# Fitting a minibinder to a winged helix protein from Mumia

The target, a winged helix DNA-binding protein from Mumia, or possibly one domain of it: MTTPESLAGRLEEFFLQVAACCEEEGIDAFRAADLSATQVRTLLTVASRSEDTQITDVARALEISVAAAGRAVDQLVGLGLIRRQECAKDRRVRVVTLTDEGRDLVGRQLKTKRAALQEIVRDLSDPTRSLLDRALRAALAERQPTPPGKDPSS

The starting design, a 70-residue minibinder: GLQELRDRAEEALAEAKRVGASQSVINKAEENLREIKEKIAAGKDDENDPTYKRLRRQVGAIEELVLFLQ

A model of the two together, with the target as the first chain:
């Protein structure tokens, strides 16, 4: 019997295998830089936005206080991974962006994780890989872009 | 070393429980911690040891999953 909870648990197990794969060969860049969970989430939030990320955007995305977001940004500035600068359109607005070192760190982490995922999938048999692909295509098609939190919990 | 890895494993287990990871994940995190404590008690601390490297990867995987679930 497949329930939402049992399927989620199986997905977590698969995630653990991907996460454990190749860590020795491609050292986890975030772990090597000794970043905290909040620092990682902040860095990825800034990396995922195209431009004009403000500390309030970080606070909202992470669901933490503006003060906590500011502290995480300050720490990342101190590590040379993020910098503050004025918004080009309004110099009174301050935005945060990745430095070259920050971009490089995020890029190395993504490359390592992509390689691990590809290796795990490559090791699957052809029938298993095809079945997984069809299931994922169906699931993604069902998840049309909908804002998080729209699904009511009773 | 092993002492640092133990501290990481303890934190990872606590965080996995806090974020509501599946029982399978929590069991793995508990097993990681148990194995690390046994290795410390045995008194051999060699970072080139294959068991140490495996445990390090397994703890890191729990940490990464916890980050994803937050």
């Amino acid at each position: 019997m497949t329930t939402p909870e049992s399927l989620a648990g199986r997905l977590e197990e698969f995630f653990l295998q991907v996460a454990a794969c190749c860590e020795e060969e491609g050292i986890d860049a975030f772990r090597a830089a000794d970043l905290s969970a909040t620092q990682v989430r902040t860095l990825l939030t800034v990396a995922s936005r195209s431009e004009d990320t403000q500390i309030t955007d970080v606070a909202r995305a992470l669901e933490i206080s503006v003060a906590a977001a500011g502290r995480a940004v300050d720490q990342l500035v101190g590590l040379g991974l993020i910098r503050r600068q004025e918004c080009a359109k309004d110099r009174r607005v301050r935005v945060v962006t990745l430095t070259d070192e920050g971009r490089d760190l995020v890029g190395r982490q993504l490359k390592t994780k992509r390689a691990a995922l590809q290796e795990i999938v490559r090791d699957l048999s052809d029938p298993t890989r095809s079945l997984l692909d069809r299931a994922l295509r169906a699931a993604l098609a069902e998840r049309q872009p909908t804002p998080p939190g729209k699904d009511p919990s009773s | 070393g092993l002492q640092e890895l133990r501290d990481r494993a303890e934190e990872a287990l606590a965080e996995a429980k806090r974020v509501g990871a599946s029982q399978s994940v929590i069991n793995k995190a508990e097993e990681n911690l148990r194995e690390i404590k046994e290795k410390i008690a045995a008194g051999k601390d060699d970072e080139n040891d294959p068991t140490y490297k495996r445990l390090r990867r397994q703890v890191g995987a729990i940490e990464e999953l916890v980050l994803f679930l937050q």

The site is mostly helical. The binder's helix 3 lies across target Phe15, Leu16, Ala19 and Ala20 and reaches target Ala37, Val40 and Arg41. Charged target residues border this surface, with Glu12 and Glu13 on one side and Asp28, Arg31 and Lys113 on another.

All structures here are computed, so every effect on binding is a prediction rather than a measurement. Each candidate carries mutations made to the incumbent, the best binder so far.

## Around target Glu12 and Lys113

The first candidate combines p.Ala21Lys and p.Val25Arg. The binder's Ala21 only grazes target Glu12, while its Val25 packs against target Glu12 and Leu16. Next to the incumbent, this variant is predicted to bind worse, and it finds no reliable pose. Positive charges look attractive near a glutamate, but arginine may be a poor substitute for a compact hydrophobic contact. Either mutation could be responsible.

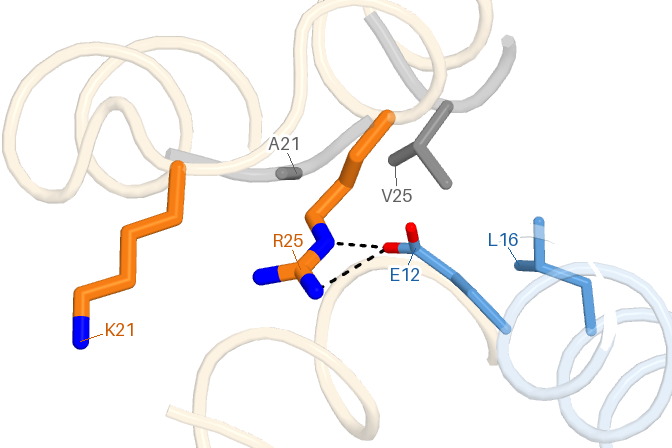
Here are p.Val25Arg and p.Ala21Lys by target Glu12 and Leu16, with old side chains gray, new ones orange and target residues blue. The close-ups each come from a single predicted structure, whose polar contacts are dashed; a bond that most other predictions lack is treated as absent in the text.

Next come p.Arg56Ser and p.Glu64Leu. Arg56 has no steady partner, whereas Glu64 rests on target Phe15, sits near target Asp28 and forms a salt bridge with target Lys113. Introducing the pair sharply lowers predicted affinity, leaving no trustworthy pose. Leucine cannot make that salt bridge, a plausible cause, though the two mutations are not separated.

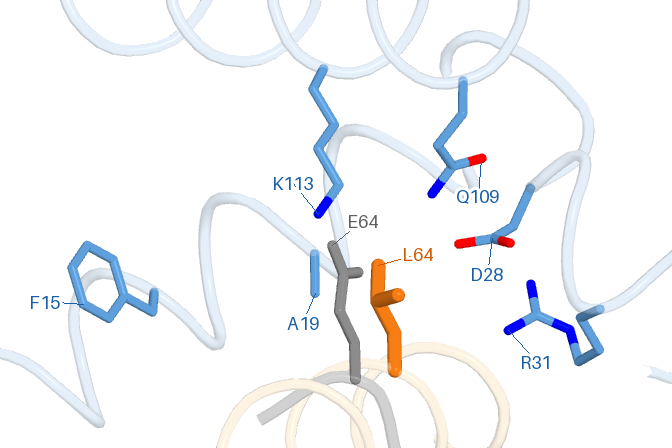
The p.Glu64Leu mutation is shown with target Phe15, Asp28, Arg31 and Lys113.

Another candidate pairs p.Ser22Asn with p.Leu69Phe. Ser22, in a binder loop, hydrogen-bonds to target Glu12 through both backbone and side chain, and Leu69 brushes the same glutamate. Its modelled binding is judged worse, with no dependable placement on the target. Asparagine may spoil serine's short-range geometry, or phenylalanine may crowd the edge of the site.

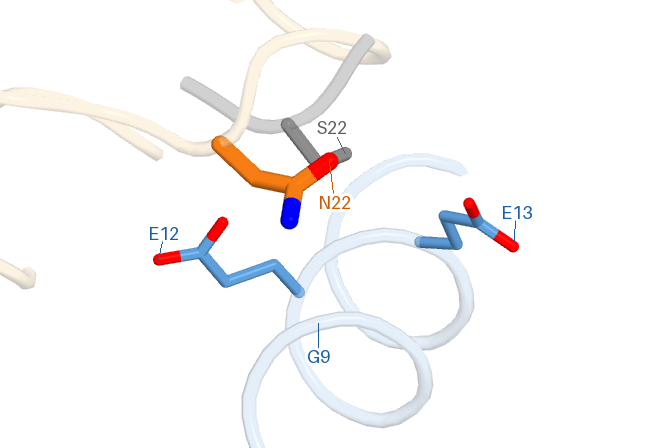
The p.Ser22Asn mutation sits beside target Gly9, Glu12 and Glu13.

## Helix 3 and the binder's loops

Now take p.Ala21Val with p.Gly60Tyr. Ala21 lightly touches target Glu12, and Gly60, in helix 3, has no lasting target contact. Compared with the incumbent, this variant is expected to bind better, and both mutations carry forward. Val21 still only skims the glutamate, but Tyr60 packs on target Arg31 and hydrogen-bonds to it through the backbone. The ring probably fills unused space, although this pair alone cannot assign the credit.

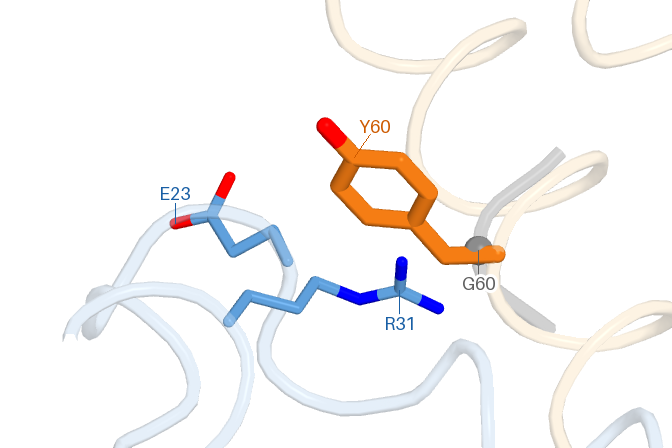
The p.Gly60Tyr mutation appears with target Glu23 and Arg31.

The following candidate carries p.Ser22Arg and p.Leu67Ser. Ser22 supplies the hydrogen bonds to target Glu12, and Leu67 nestles against target Ala37, Val40 and Arg41. These mutations greatly reduce computed affinity, and no convincing pose emerges. Serine is probably too small and polar for leucine's patch, and arginine may be too long for the loop contact.

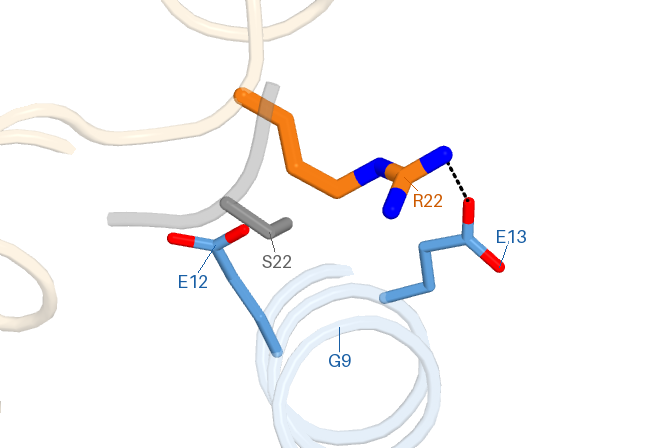
The p.Ser22Arg mutation is drawn near target Gly9, Glu12 and Glu13.

At the binder's tip, p.Gln70Ser replaces a residue that just reaches target Arg41. Predicted binding is judged about equivalent, so the incumbent stays. Ser70 hydrogen-bonds to that arginine, while other contacts come and go: Tyr60 gains target Glu23, for instance, and Leu67 loses target Ala37. A hydrogen bond at a chain end may be worth little.

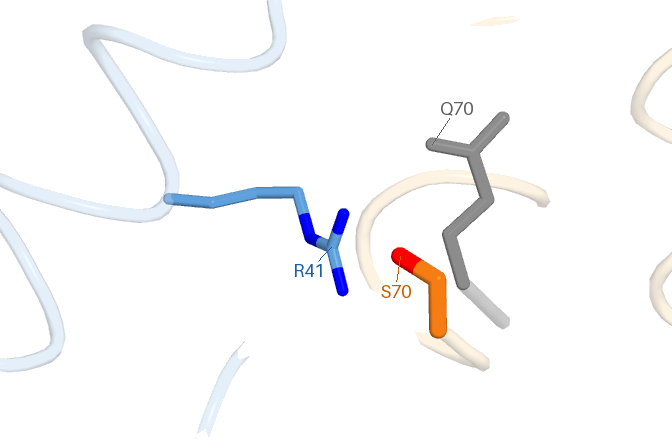
The p.Gln70Ser mutation faces target Arg41.

With p.Glu64Arg, the side chain that meets target Phe15 and Lys113 reverses its charge. This variant is predicted to bind far worse than the incumbent and has no reliable pose. Arginine might seem suited to nearby target Asp28, but repulsion from target Lys113 and Arg31 probably dominates.

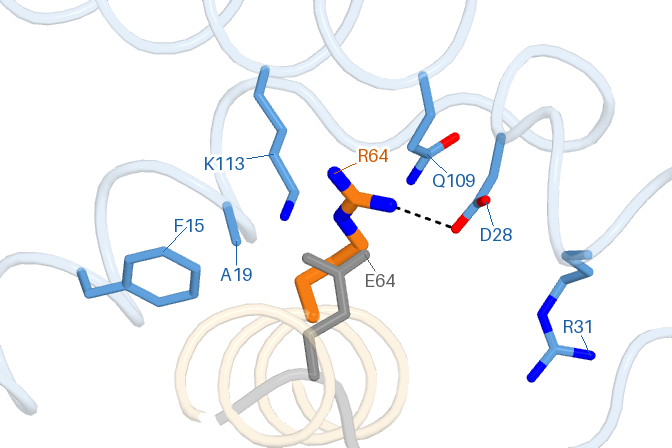
The p.Glu64Arg mutation is shown among target Phe15, Asp28, Arg31 and Lys113.

The p.Asp45Glu mutation lengthens a binder loop residue with no steady target contact. Introducing it raises predicted affinity, making this the new incumbent. Glu45 makes no stable contact either. Elsewhere, binder Lys28 now packs on target Glu13, Arg56 on target Glu23 and Tyr60 on target Ala19, while some contacts lapse, including Tyr60's backbone hydrogen bond. The effect appears indirect, and the contacts do not reveal its cause.

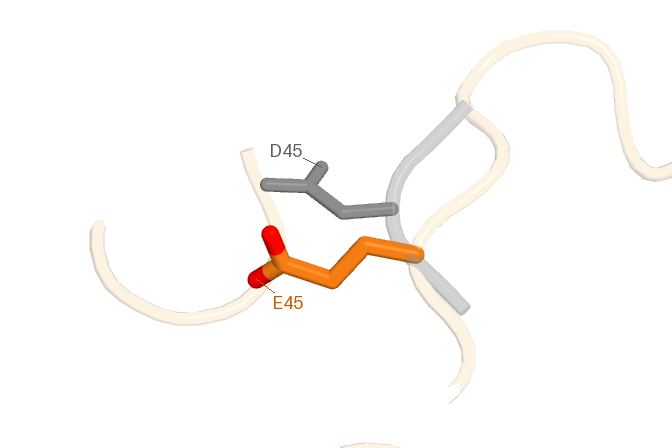
The p.Asp45Glu mutation is shown with no target residue close enough to draw.

## Position 60, between target Ala19 and Arg31

In the incumbent, Tyr60 packs against target Ala19, Cys22, Glu23, Asp28 and Arg31, and hydrogen-bonds to target Asp28 and Lys113. The p.Tyr60Gly candidate restores the original residue. Its computed binding is judged far worse. Gly60 offers just a backbone hydrogen bond to target Arg31, and Arg56 loses its salt bridge to target Glu23. This single mutation isolates the tyrosine's value and suggests that it drove the earlier paired gain.

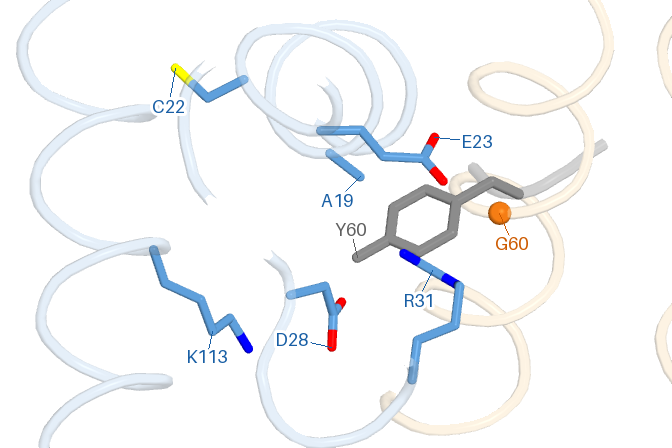
The p.Tyr60Gly mutation is framed by target Ala19, Cys22, Glu23, Asp28, Arg31 and Lys113.

The p.Tyr60Leu mutation swaps the same ring, with its packing and hydrogen bonds, for a branched aliphatic group. Next to the incumbent, the variant is expected to bind much worse. Leu60 packs only on target Arg31, and new salt bridges from binder Arg8 and Arg56 do not make up the difference. The site seems to need tyrosine's reach and hydroxyl as well as hydrophobic bulk.

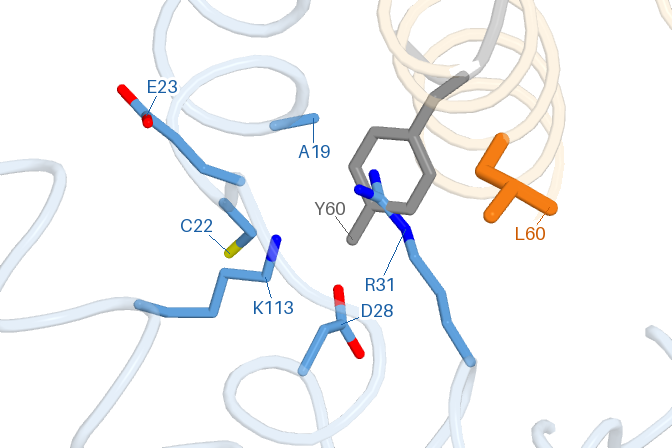
The p.Tyr60Leu mutation appears with target Ala19, Glu23, Asp28, Arg31 and Lys113.

Another candidate joins p.Tyr60Gly to p.Glu63Phe, replacing both the tyrosine and a glutamate that forms a salt bridge with target Arg31. Together they steeply lower predicted affinity. Gly60 hardly reaches that arginine, and Phe63 finds no steady partner. A ring one helical turn away apparently cannot stand in for Tyr60.

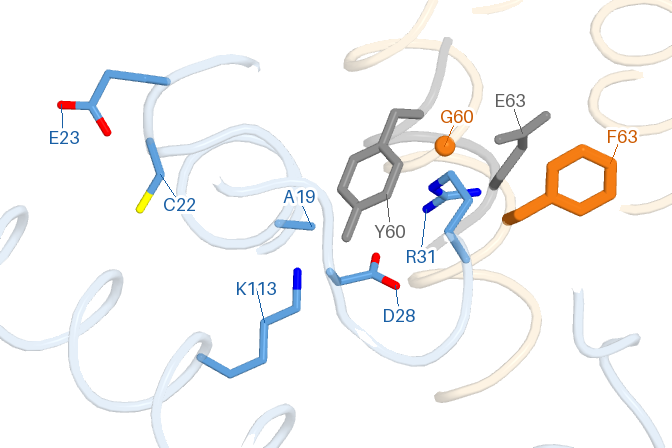
The p.Tyr60Gly and p.Glu63Phe mutations are shown near target Glu23, Asp28 and Arg31.

## Facing target Phe15 and Lys113

The p.Phe68Asp mutation replaces the binder ring that packs on target Phe15. Modelled binding is judged far worse, and the binder has no credible pose. A small, charged group likely sacrifices the aromatic packing and is costly to bury against a hydrophobic surface.

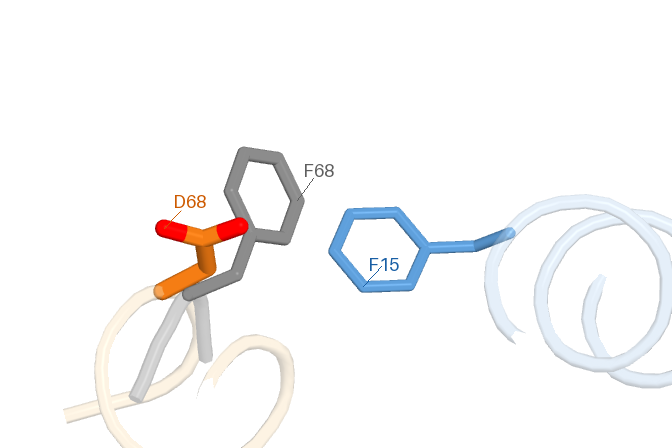
The p.Phe68Asp variant is laid onto the earlier design's pose beside target Phe15.

The incumbent's Glu64 now packs on target Ala19 and forms salt bridges with target Arg31 and Lys113, still close to target Asp28. The next candidate is p.Glu64Lys. It is predicted to bind far worse than the incumbent, with no settled pose. As with arginine, a positive charge between positive partners is the likely problem.

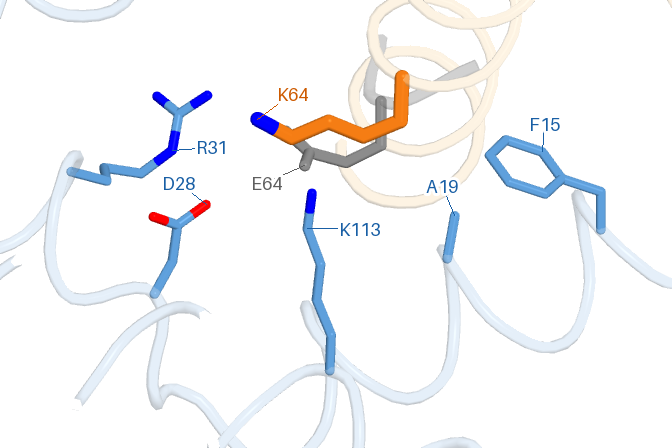
The p.Glu64Lys mutation is drawn with target Ala19, Asp28, Arg31 and Lys113.

The p.Glu64Asp mutation shortens that bridging side chain by one carbon. Introducing it lowers computed affinity, though less severely than reversing the charge. Asp64 keeps both salt bridges but packs on target Phe15 instead of Ala19. Tyr60 also loses target Ala19, and Arg56 loses target Glu23. Charge seems to preserve the pose, while glutamate's length may let its neighbours sit properly.

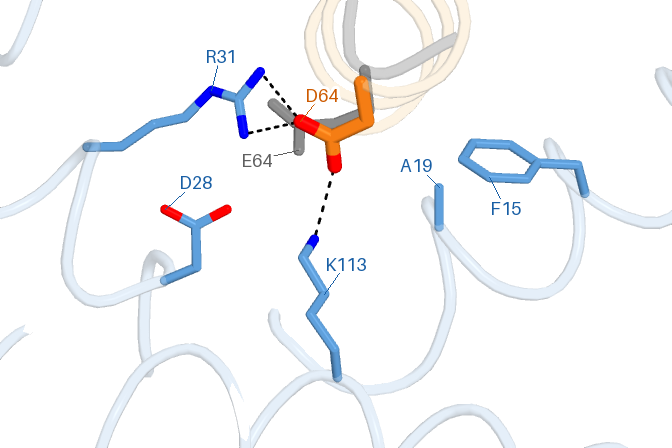
The p.Glu64Asp mutation lies among target Phe15, Ala19, Arg31 and Lys113.

With p.Glu64Tyr, a neutral aromatic residue takes the glutamate's place by target Arg31 and Lys113. Its predicted binding is judged far worse. Tyr64 packs on target Ala19 and Lys113 and hydrogen-bonds to target Asp28 and Gln109, but the pose shifts. These new contacts apparently cannot replace the salt bridges.

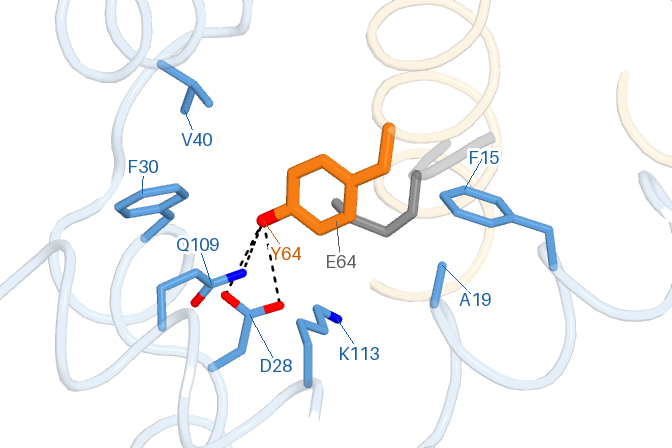
The p.Glu64Tyr mutation is shown with target Ala19, Asp28, Gln109 and Lys113.

## Target Glu13, Arg31 and the Val40 patch

Two conservative mutations come together in p.Lys28Arg and p.Glu63Asp. Binder Lys28 packs on target Glu13, and Glu63 pairs with target Arg31. Against the incumbent, the variant is expected to bind much worse. Arg28 has no steady contact, while Asp63 keeps the salt bridge. Arg56 lets go of target Glu23, and Tyr60 of target Ala19. Shape may matter even when charge is kept, but neither mutation can be singled out.

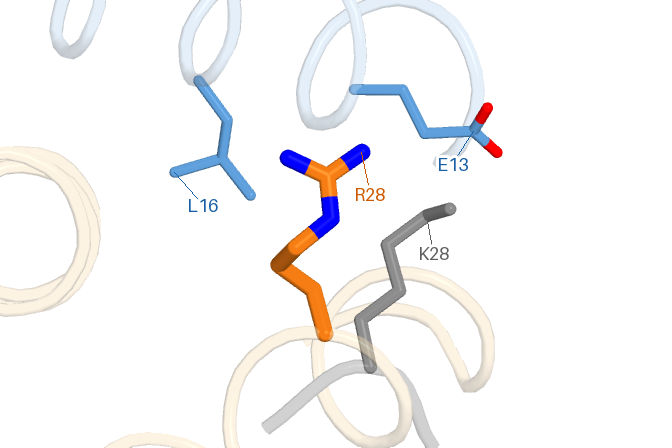
The p.Lys28Arg mutation sits near target Glu13 and Leu16.

In helix 1, p.Arg8Glu reverses a positive charge that lies close to target Arg31, itself positive. The mutation sharply lowers predicted affinity. Glu8 does form a salt bridge with that arginine, but Glu64 loses its own. The new acid may be drawing target Arg31 away from a more useful partner.

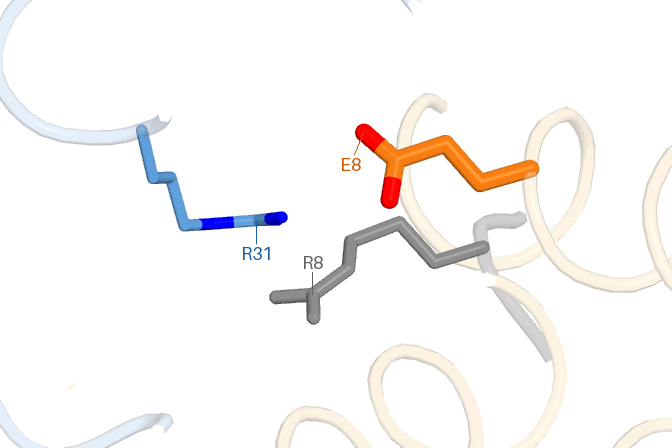
The p.Arg8Glu mutation faces target Arg31.

The pair p.Glu63Pro and p.Leu67Ile alters the salt bridge to target Arg31 and the leucine lying on target Ala37, Val40 and Arg41. Computed binding is judged far worse. The pose moves, with Pro63 on target Ala37 and Ile67 on target Val40, Arg41 and Leu44. Proline removes the charge and may distort helix 3, so isoleucine's own effect remains unknown.

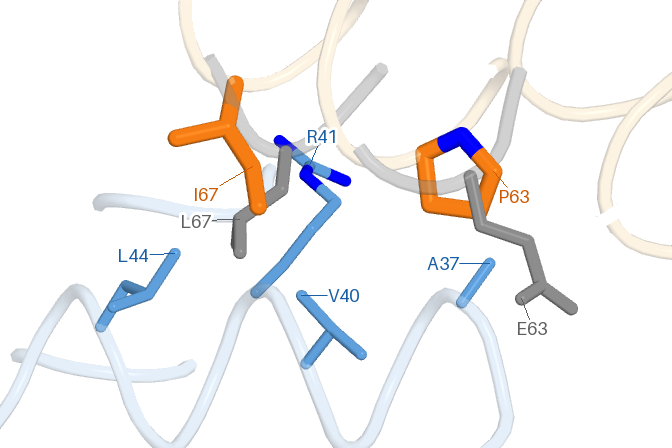
The p.Leu67Ile and p.Glu63Pro mutations appear with target Ala37, Val40, Arg41 and Leu44, with the old binder laid onto the new pose.

The combination of p.Tyr60Gly and p.Leu67Gln removes the ring by target Arg31 and makes the residue on target Ala37, Val40 and Arg41 polar. This variant is predicted to bind far worse than the incumbent. In a shifted pose, Gly60 only grazes target Arg31 and Gln67 retains just target Ala37. Losing the tyrosine is already very costly alone, so glutamine's share is unclear.

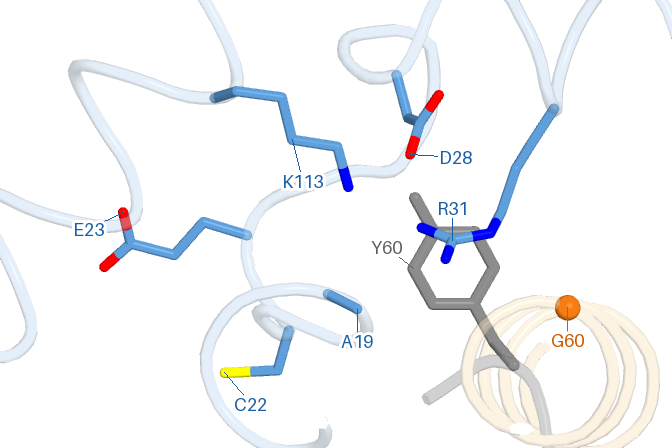
The p.Tyr60Gly mutation is drawn with target Ala19, Glu23, Asp28, Arg31 and Lys113.

## The whole interface

The best design overall carries p.Ala21Val, p.Asp45Glu and p.Gly60Tyr: GLQELRDRAEEALAEAKRVGVSQSVINKAEENLREIKEKIAAGKEDENDPTYKRLRRQVYAIEELVLFLQ

It is predicted to bind far better than the starting design, with a confidently modelled interface.

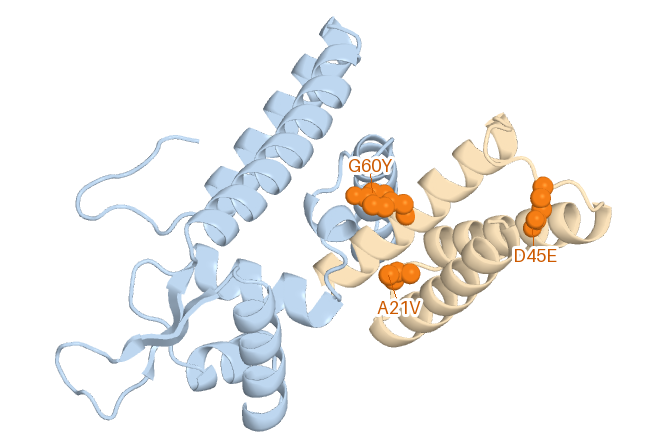
The final complex shows the target in pale blue, the binder in pale orange and side chains that differ from the start as orange spheres.

The predictions favor an interface carried by helix 3. Binder position 60 wants tyrosine, spanning target Ala19 to Arg31 and hydrogen-bonding to target Asp28 and Lys113. Position 64 wants glutamate, with the charge and length to pair with target Arg31 and Lys113. Position 68 favors a hydrophobic ring on target Phe15. Ala61 and Leu65, never varied, complete the nonpolar core over target Leu16.

Binder Ser22, Val25, Lys28, Glu63 and Leu67 look worth keeping, though each was changed only alongside another residue. Glu45 is favored for reasons that remain unclear, and position 70 accepts serine as well as glutamine.

The predictions argue against glycine or leucine at binder position 60, a positive or bulky neutral residue at 64, and an acid at 68. They also disfavor an acid at position 8, where relieving an apparent repulsion seems to cost a more valuable salt bridge.